# Side-chain changes in a nanobody designed against calsequestrin-2

The target was human calsequestrin-2 (UniProt O14958): LNFPTYDGKDRVVSLSEKNFKQVLKKYDLLCLYYHEPVSSDKVTQKQFQLKEIVLELVAQVLEHKAIGFVMVDAKKEAKLAKKLGFDEEGSLYILKGDRTIEFDGEFAADVLVEFLLDLIEDPVEIISSKLEVQAFERIEDYIKLIGFFKSEDSEYYKAFEEAAEHFQPYIKFFATFDKGVAKKLSLKMNEVDFYEPFMDEPIAIPNKPYTEEELVEFVKEHQRPTLRRLRPEEMFETWEDDLNGIHIVAFAEKSDPDGYEFLEILKQVARDNTDNPDLSILWIDPDDFPLLVAYWEKTFKIDLFRPQIGVVNVTDADSVWMEIPDDDDLPTAEELEDWIEDVLSGKIN

The starting nanobody, numbered sequentially along its chain, was: QVQLQESGGGLVQAGGSLRLSCTTSGFKIDQWAFSWFRQAPGEEREFVGAISWSGSETDYADSVKGRFTISRDNAKNTFYLQMNSLKTEDTAVYYCAKSRYRYYDYTPSTYDYWGQGTQVTVSS

All structures and shifts in binding described here were computed, and none was checked by experiment.

## 1. W32Y and W53Y

Two binder tryptophans became tyrosines. W32 in CDR1 had rested against target D98, while W53 in CDR2 had touched target G85, F86 and T100 and hydrogen-bonded to the L84 backbone. With both changes, the predicted association seemed to deteriorate sharply. No reliable pose emerged, and neither change could be blamed individually.

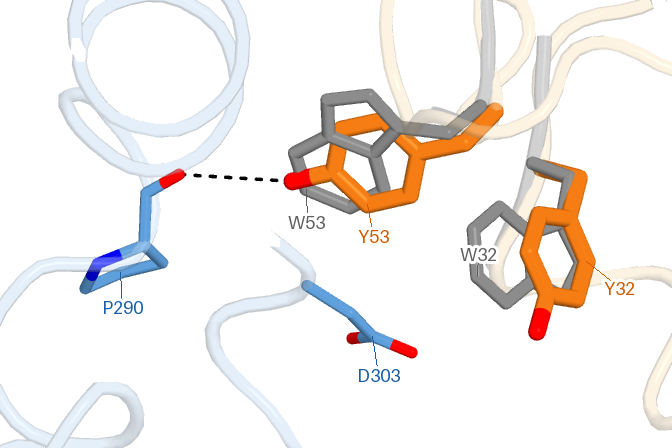
W53Y and W32Y near target P290 and D303, with the parent overlaid on the new pose (old side chains gray, new orange, target residues blue). Only one of the repeated predictions is pictured each time, with dashes for its possible hydrogen bonds; a bond that most other predictions lack is treated as absent in the text.

## 2. W32H and D105T

This trial altered W32, beside target D98, and D105 in CDR3, which had formed salt bridges with target K21 and K83. Once these changes were made, binding was expected to be far poorer. The nanobody could not be placed with confidence. Losing the charge pairs was a plausible cause, although the histidine may have contributed.

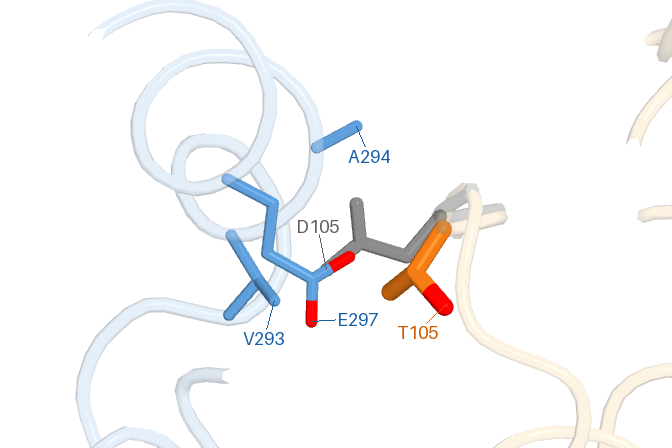
D105T near target V293, A294 and E297, with the parent overlaid on the new pose.

## 3. W32I

W32I alone replaced the ring lying against target D98 with a branched aliphatic group. By the model's reckoning, the variant bound about as well as the parent sequence, which was retained. I32 made no lasting contact, while binder Q31 gained a hydrogen bond to the target T100 backbone. The tryptophan therefore appeared dispensable.

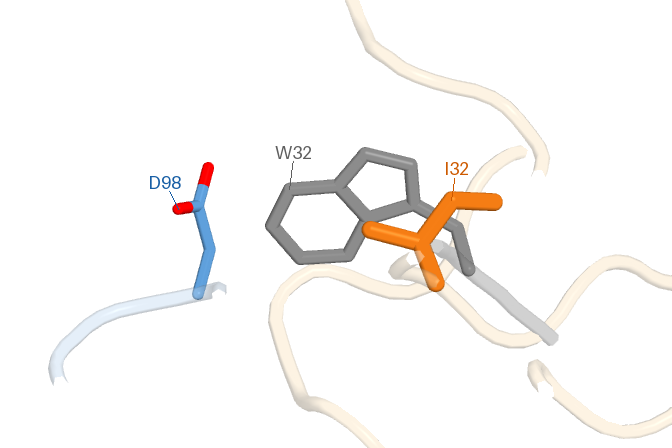
W32I beside target D98.

## 4. W32Y and T110E

W32Y, next to target D98, was paired with T110E in CDR3, where threonine had made no persistent contact. With these changes, the modelled association seemed to improve, and the variant became the parent sequence.

Y32 kept the packing against target D98 and added a hydrogen bond to it. Binder E110 formed a salt bridge with target K21, and binder Y101 settled against target K25. Either new polar interaction could have helped. That Y32 was tolerated here also suggested W53Y as the likelier liability in the first trial.

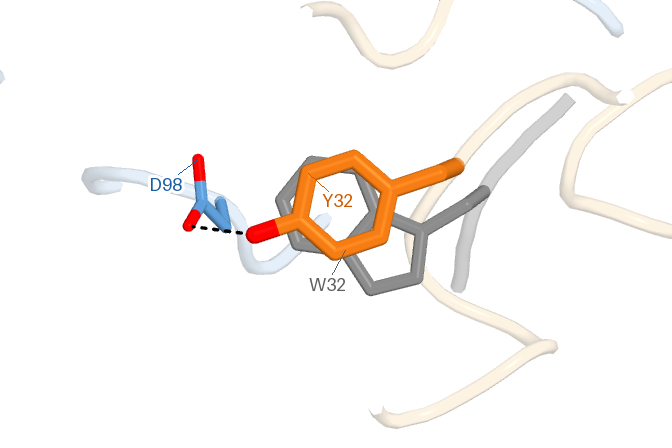
W32Y beside target D98.

## 5. Y106Q

Y106 in CDR3, which had lain against the target's helical residues K79 and K83, became glutamine. After this change, binding was expected to be much poorer. No dependable pose was found. An aromatic face can cover the hydrocarbon stems of lysines, which a flexible amide probably did less well.

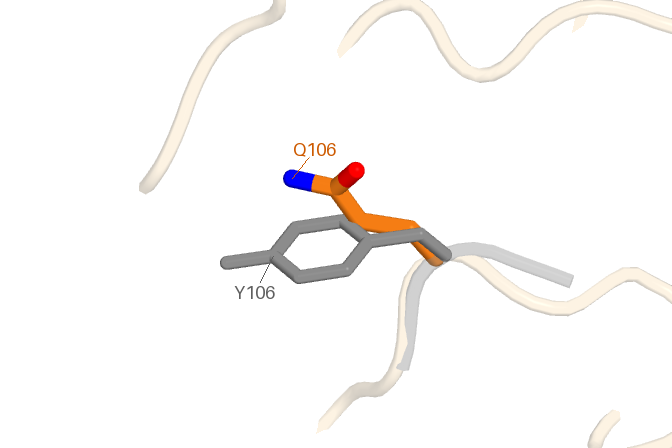
Y106Q, with the parent overlaid on the new pose and no target residue near enough to draw.

## 6. Y104D

Aspartate replaced Y104 in CDR3, which had contacted target K82 and K83 and shared a backbone-to-backbone hydrogen bond with the latter. By the model's reckoning, the variant was a far weaker binder than the parent sequence. Its placement was uncertain. Complementary charge apparently could not substitute for the ring's packing against these lysines.

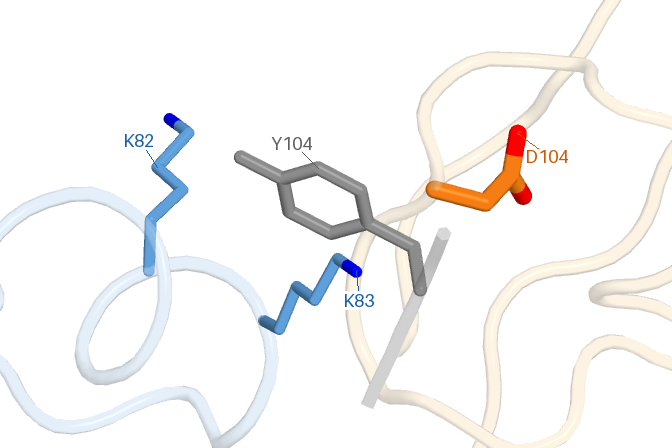
Y104D with target K82 and K83.

## 7. Y106H and E110T

Y106H shrank the ring facing target K79 and K83, and E110T removed the carboxylate paired with target K21. With both changes, the computed association seemed to deteriorate greatly. No trustworthy pose remained. The result was consistent with a need for tyrosine at binder position 106, but the lost salt bridge may also have mattered.

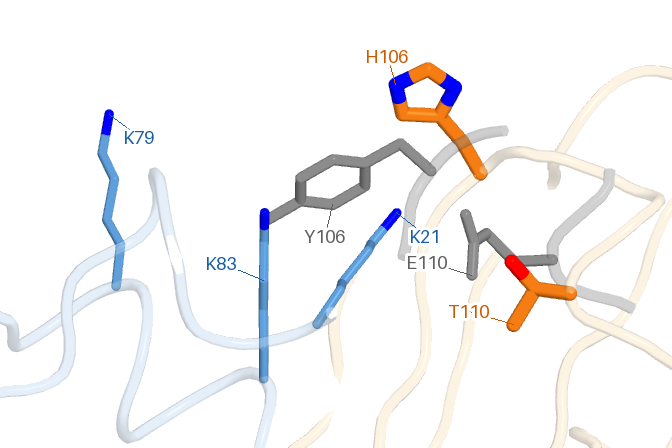
Y106H and E110T with target K21, K79 and K83.

## 8. W53Q and E110T

E110T again removed a partner of target K21, while W53Q replaced the indole that had met target L84, G85, F86 and T100. With this pair in place, binding was predicted to be far poorer. The model settled on no convincing arrangement. Glutamine can donate a hydrogen bond but lacks tryptophan's broad surface, a possible cost that could not be separated from that of E110T.

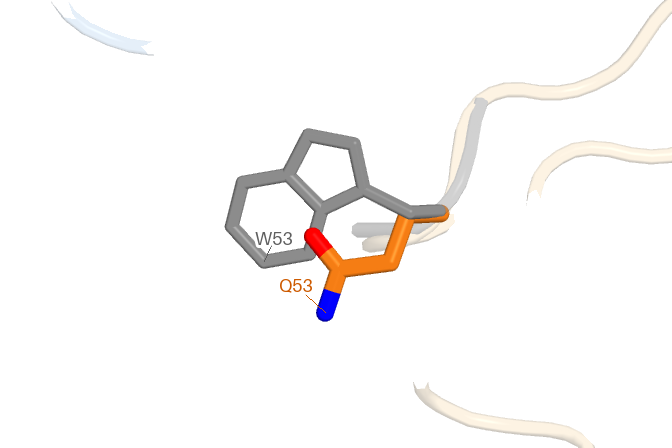
W53Q, with the parent overlaid on the new pose and no target residue within drawing range.

## 9. E57T

E57 in CDR2, which had touched target K82 and G85, became threonine. By the model's reckoning, the variant bound more strongly than the parent sequence, and it was carried forward.

T57 still lay against target K82 and now hydrogen-bonded to its backbone, although binder Y101 lost contact with target K25. The short hydroxyl side chain probably suited the exposed main chain. Removing a negative charge near target D87 may also have helped.

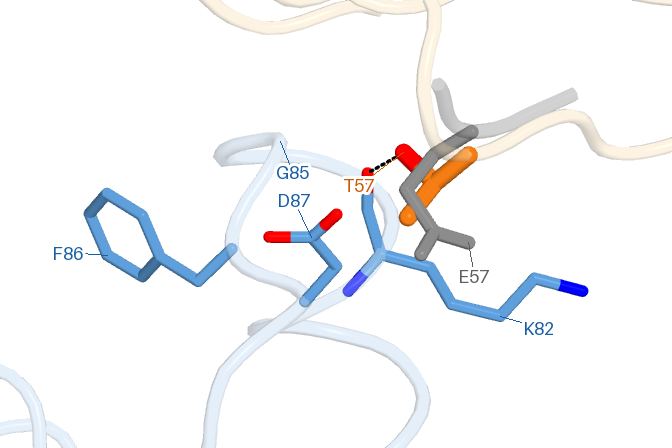
E57T with target K82, G85, F86 and D87.

## 10. Y103H

Histidine replaced Y103 in CDR3, which had nestled among the target's helical residues F20, K21, L24, K83 and L84. With Y103H, the predicted association seemed to deteriorate severely. The variant had no well-defined pose. A smaller, more polar ring presumably matched this largely hydrophobic patch poorly.

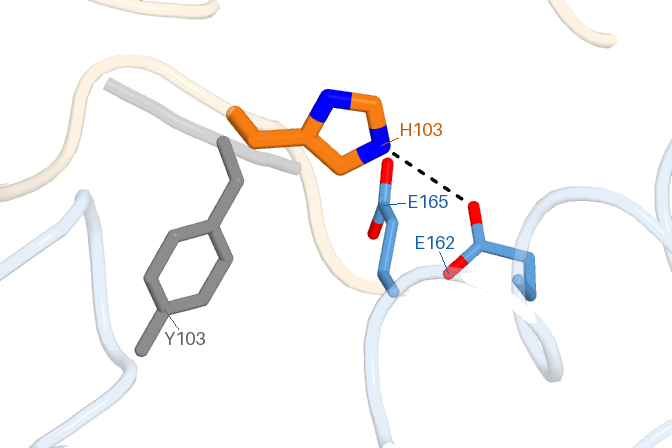
Y103H near target E162 and E165, with the parent overlaid on the new pose.

## 11. R102M

R102 in CDR3 became methionine. The arginine had touched target L95 and hydrogen-bonded to target T100 and the G97 backbone. Once the change was made, binding was expected to be better, and the variant became the parent sequence.

M102 gave up those contacts and packed against target L84 and F86. Binder W53 gained contact with target Y93, and binder S56 bonded to the target G85 backbone, while binder Y103 left target K83. Covering nonpolar surface with a flexible, uncharged side chain apparently outweighed the lost hydrogen bonds.

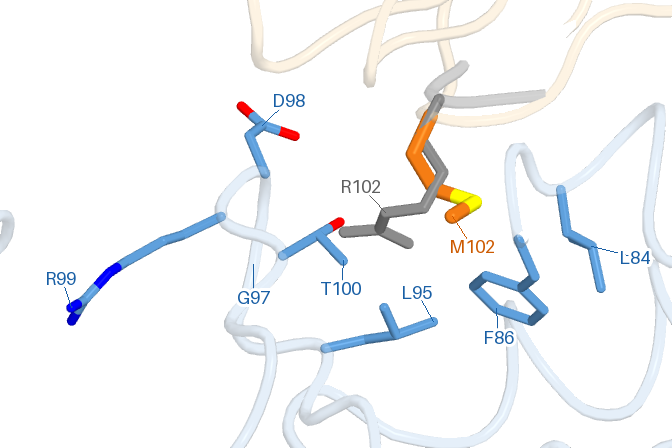
R102M with target L84, F86, L95, G97, D98, R99 and T100.

## 12. W53G

W53G deleted the side chain that had rested on target Y93 and T100, at a position hydrogen-bonded to the target L84 backbone. By the model's reckoning, the variant was much weaker than the parent sequence.

G53 held no stable contact, and binder S54 and S56 lost their bonds to the target G85 backbone. Gains elsewhere, including a salt bridge from binder D59 to target K82, did not compensate. The tryptophan thus seemed to anchor the surrounding loop.

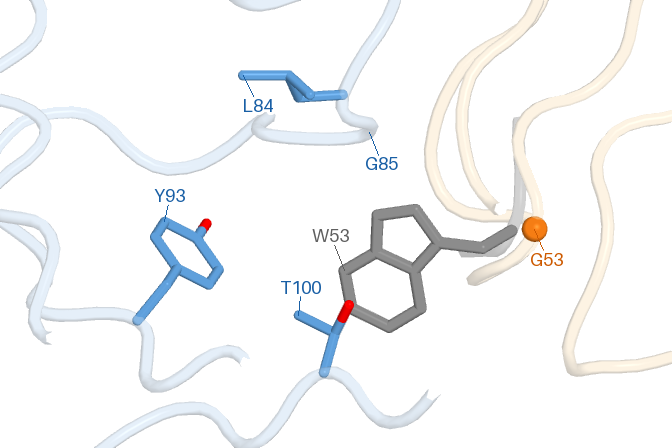
W53G with target L84, G85, Y93 and T100.

## 13. Y103W

Y103W enlarged the ring that had contacted target F20, K21, L24 and L84. With this change, the modelled association seemed to hold, and the parent sequence was kept. W103 preserved those contacts and also reached target K25. Set beside the histidine result, this suggested that the patch needed a large, mostly nonpolar ring and that tyrosine already sufficed.

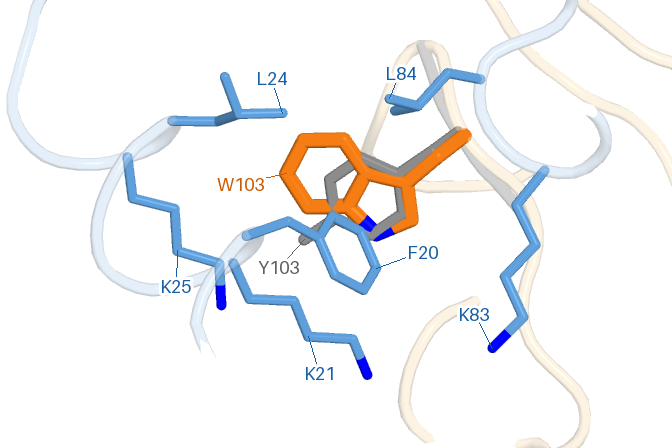
Y103W with target F20, K21, L24, K25, K83 and L84.

## 14. Y101Q and D105W

In CDR3, Y101Q removed a ring lying on target K25, and D105W replaced the acid bridging target K21 and K83. After both changes, binding was predicted to be far poorer. No credible pose was obtained. As in the second trial, losing D105 was a likely cause, but neither trial isolated it.

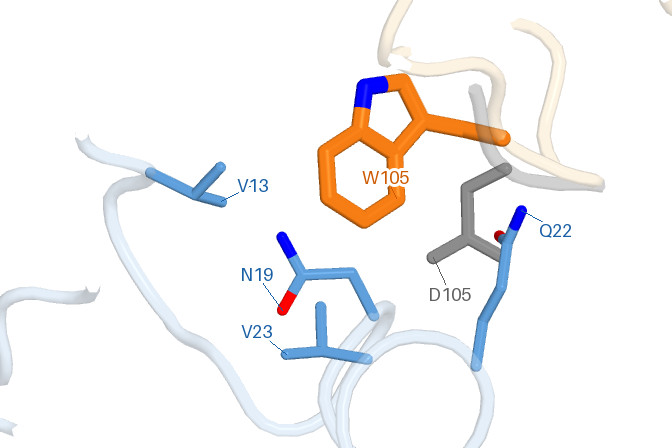
D105W near target V13, N19, Q22 and V23, with the parent overlaid on the new pose.

## The resulting design and the target's preferences

The best design carried W32Y, E57T, R102M and T110E, and was predicted to bind far better than the start, with a confidently modelled interface.

Its sequence was: QVQLQESGGGLVQAGGSLRLSCTTSGFKIDQYAFSWFRQAPGEEREFVGAISWSGSTTDYADSVKGRFTISRDNAKNTFYLQMNSLKTEDTAVYYCAKSRYMYYDYTPSEYDYWGQGTQVTVSS

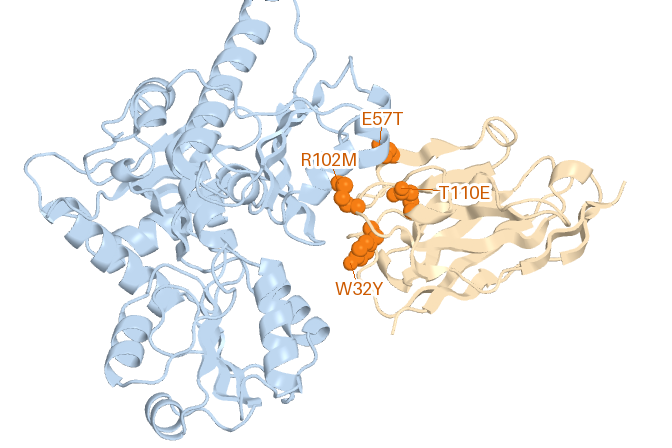
The final complex, with the target pale blue, the binder pale orange and side chains differing from the start as orange spheres.

The predictions favored a binder built around aromatic anchors: tryptophan at 53 against target Y93 and T100, tyrosine or tryptophan at 103 on target F20, L24 and L84, and tyrosines at 104 and 106 along the target helix bearing K82 and K83. They also preferred methionine at binder position 102, against target L84 and F86, and threonine at 57, bonded to the target K82 backbone.

Acids at binder positions 105 and 110 appeared to suit target K21, with D105 also reaching target K83, although this evidence came only from paired changes. Binder position 32 was more permissive, accepting tryptophan, isoleucine or tyrosine. Above all, the predictions argued against exchanging the aromatic anchors for smaller or more polar residues, even when the replacement offered a complementary charge.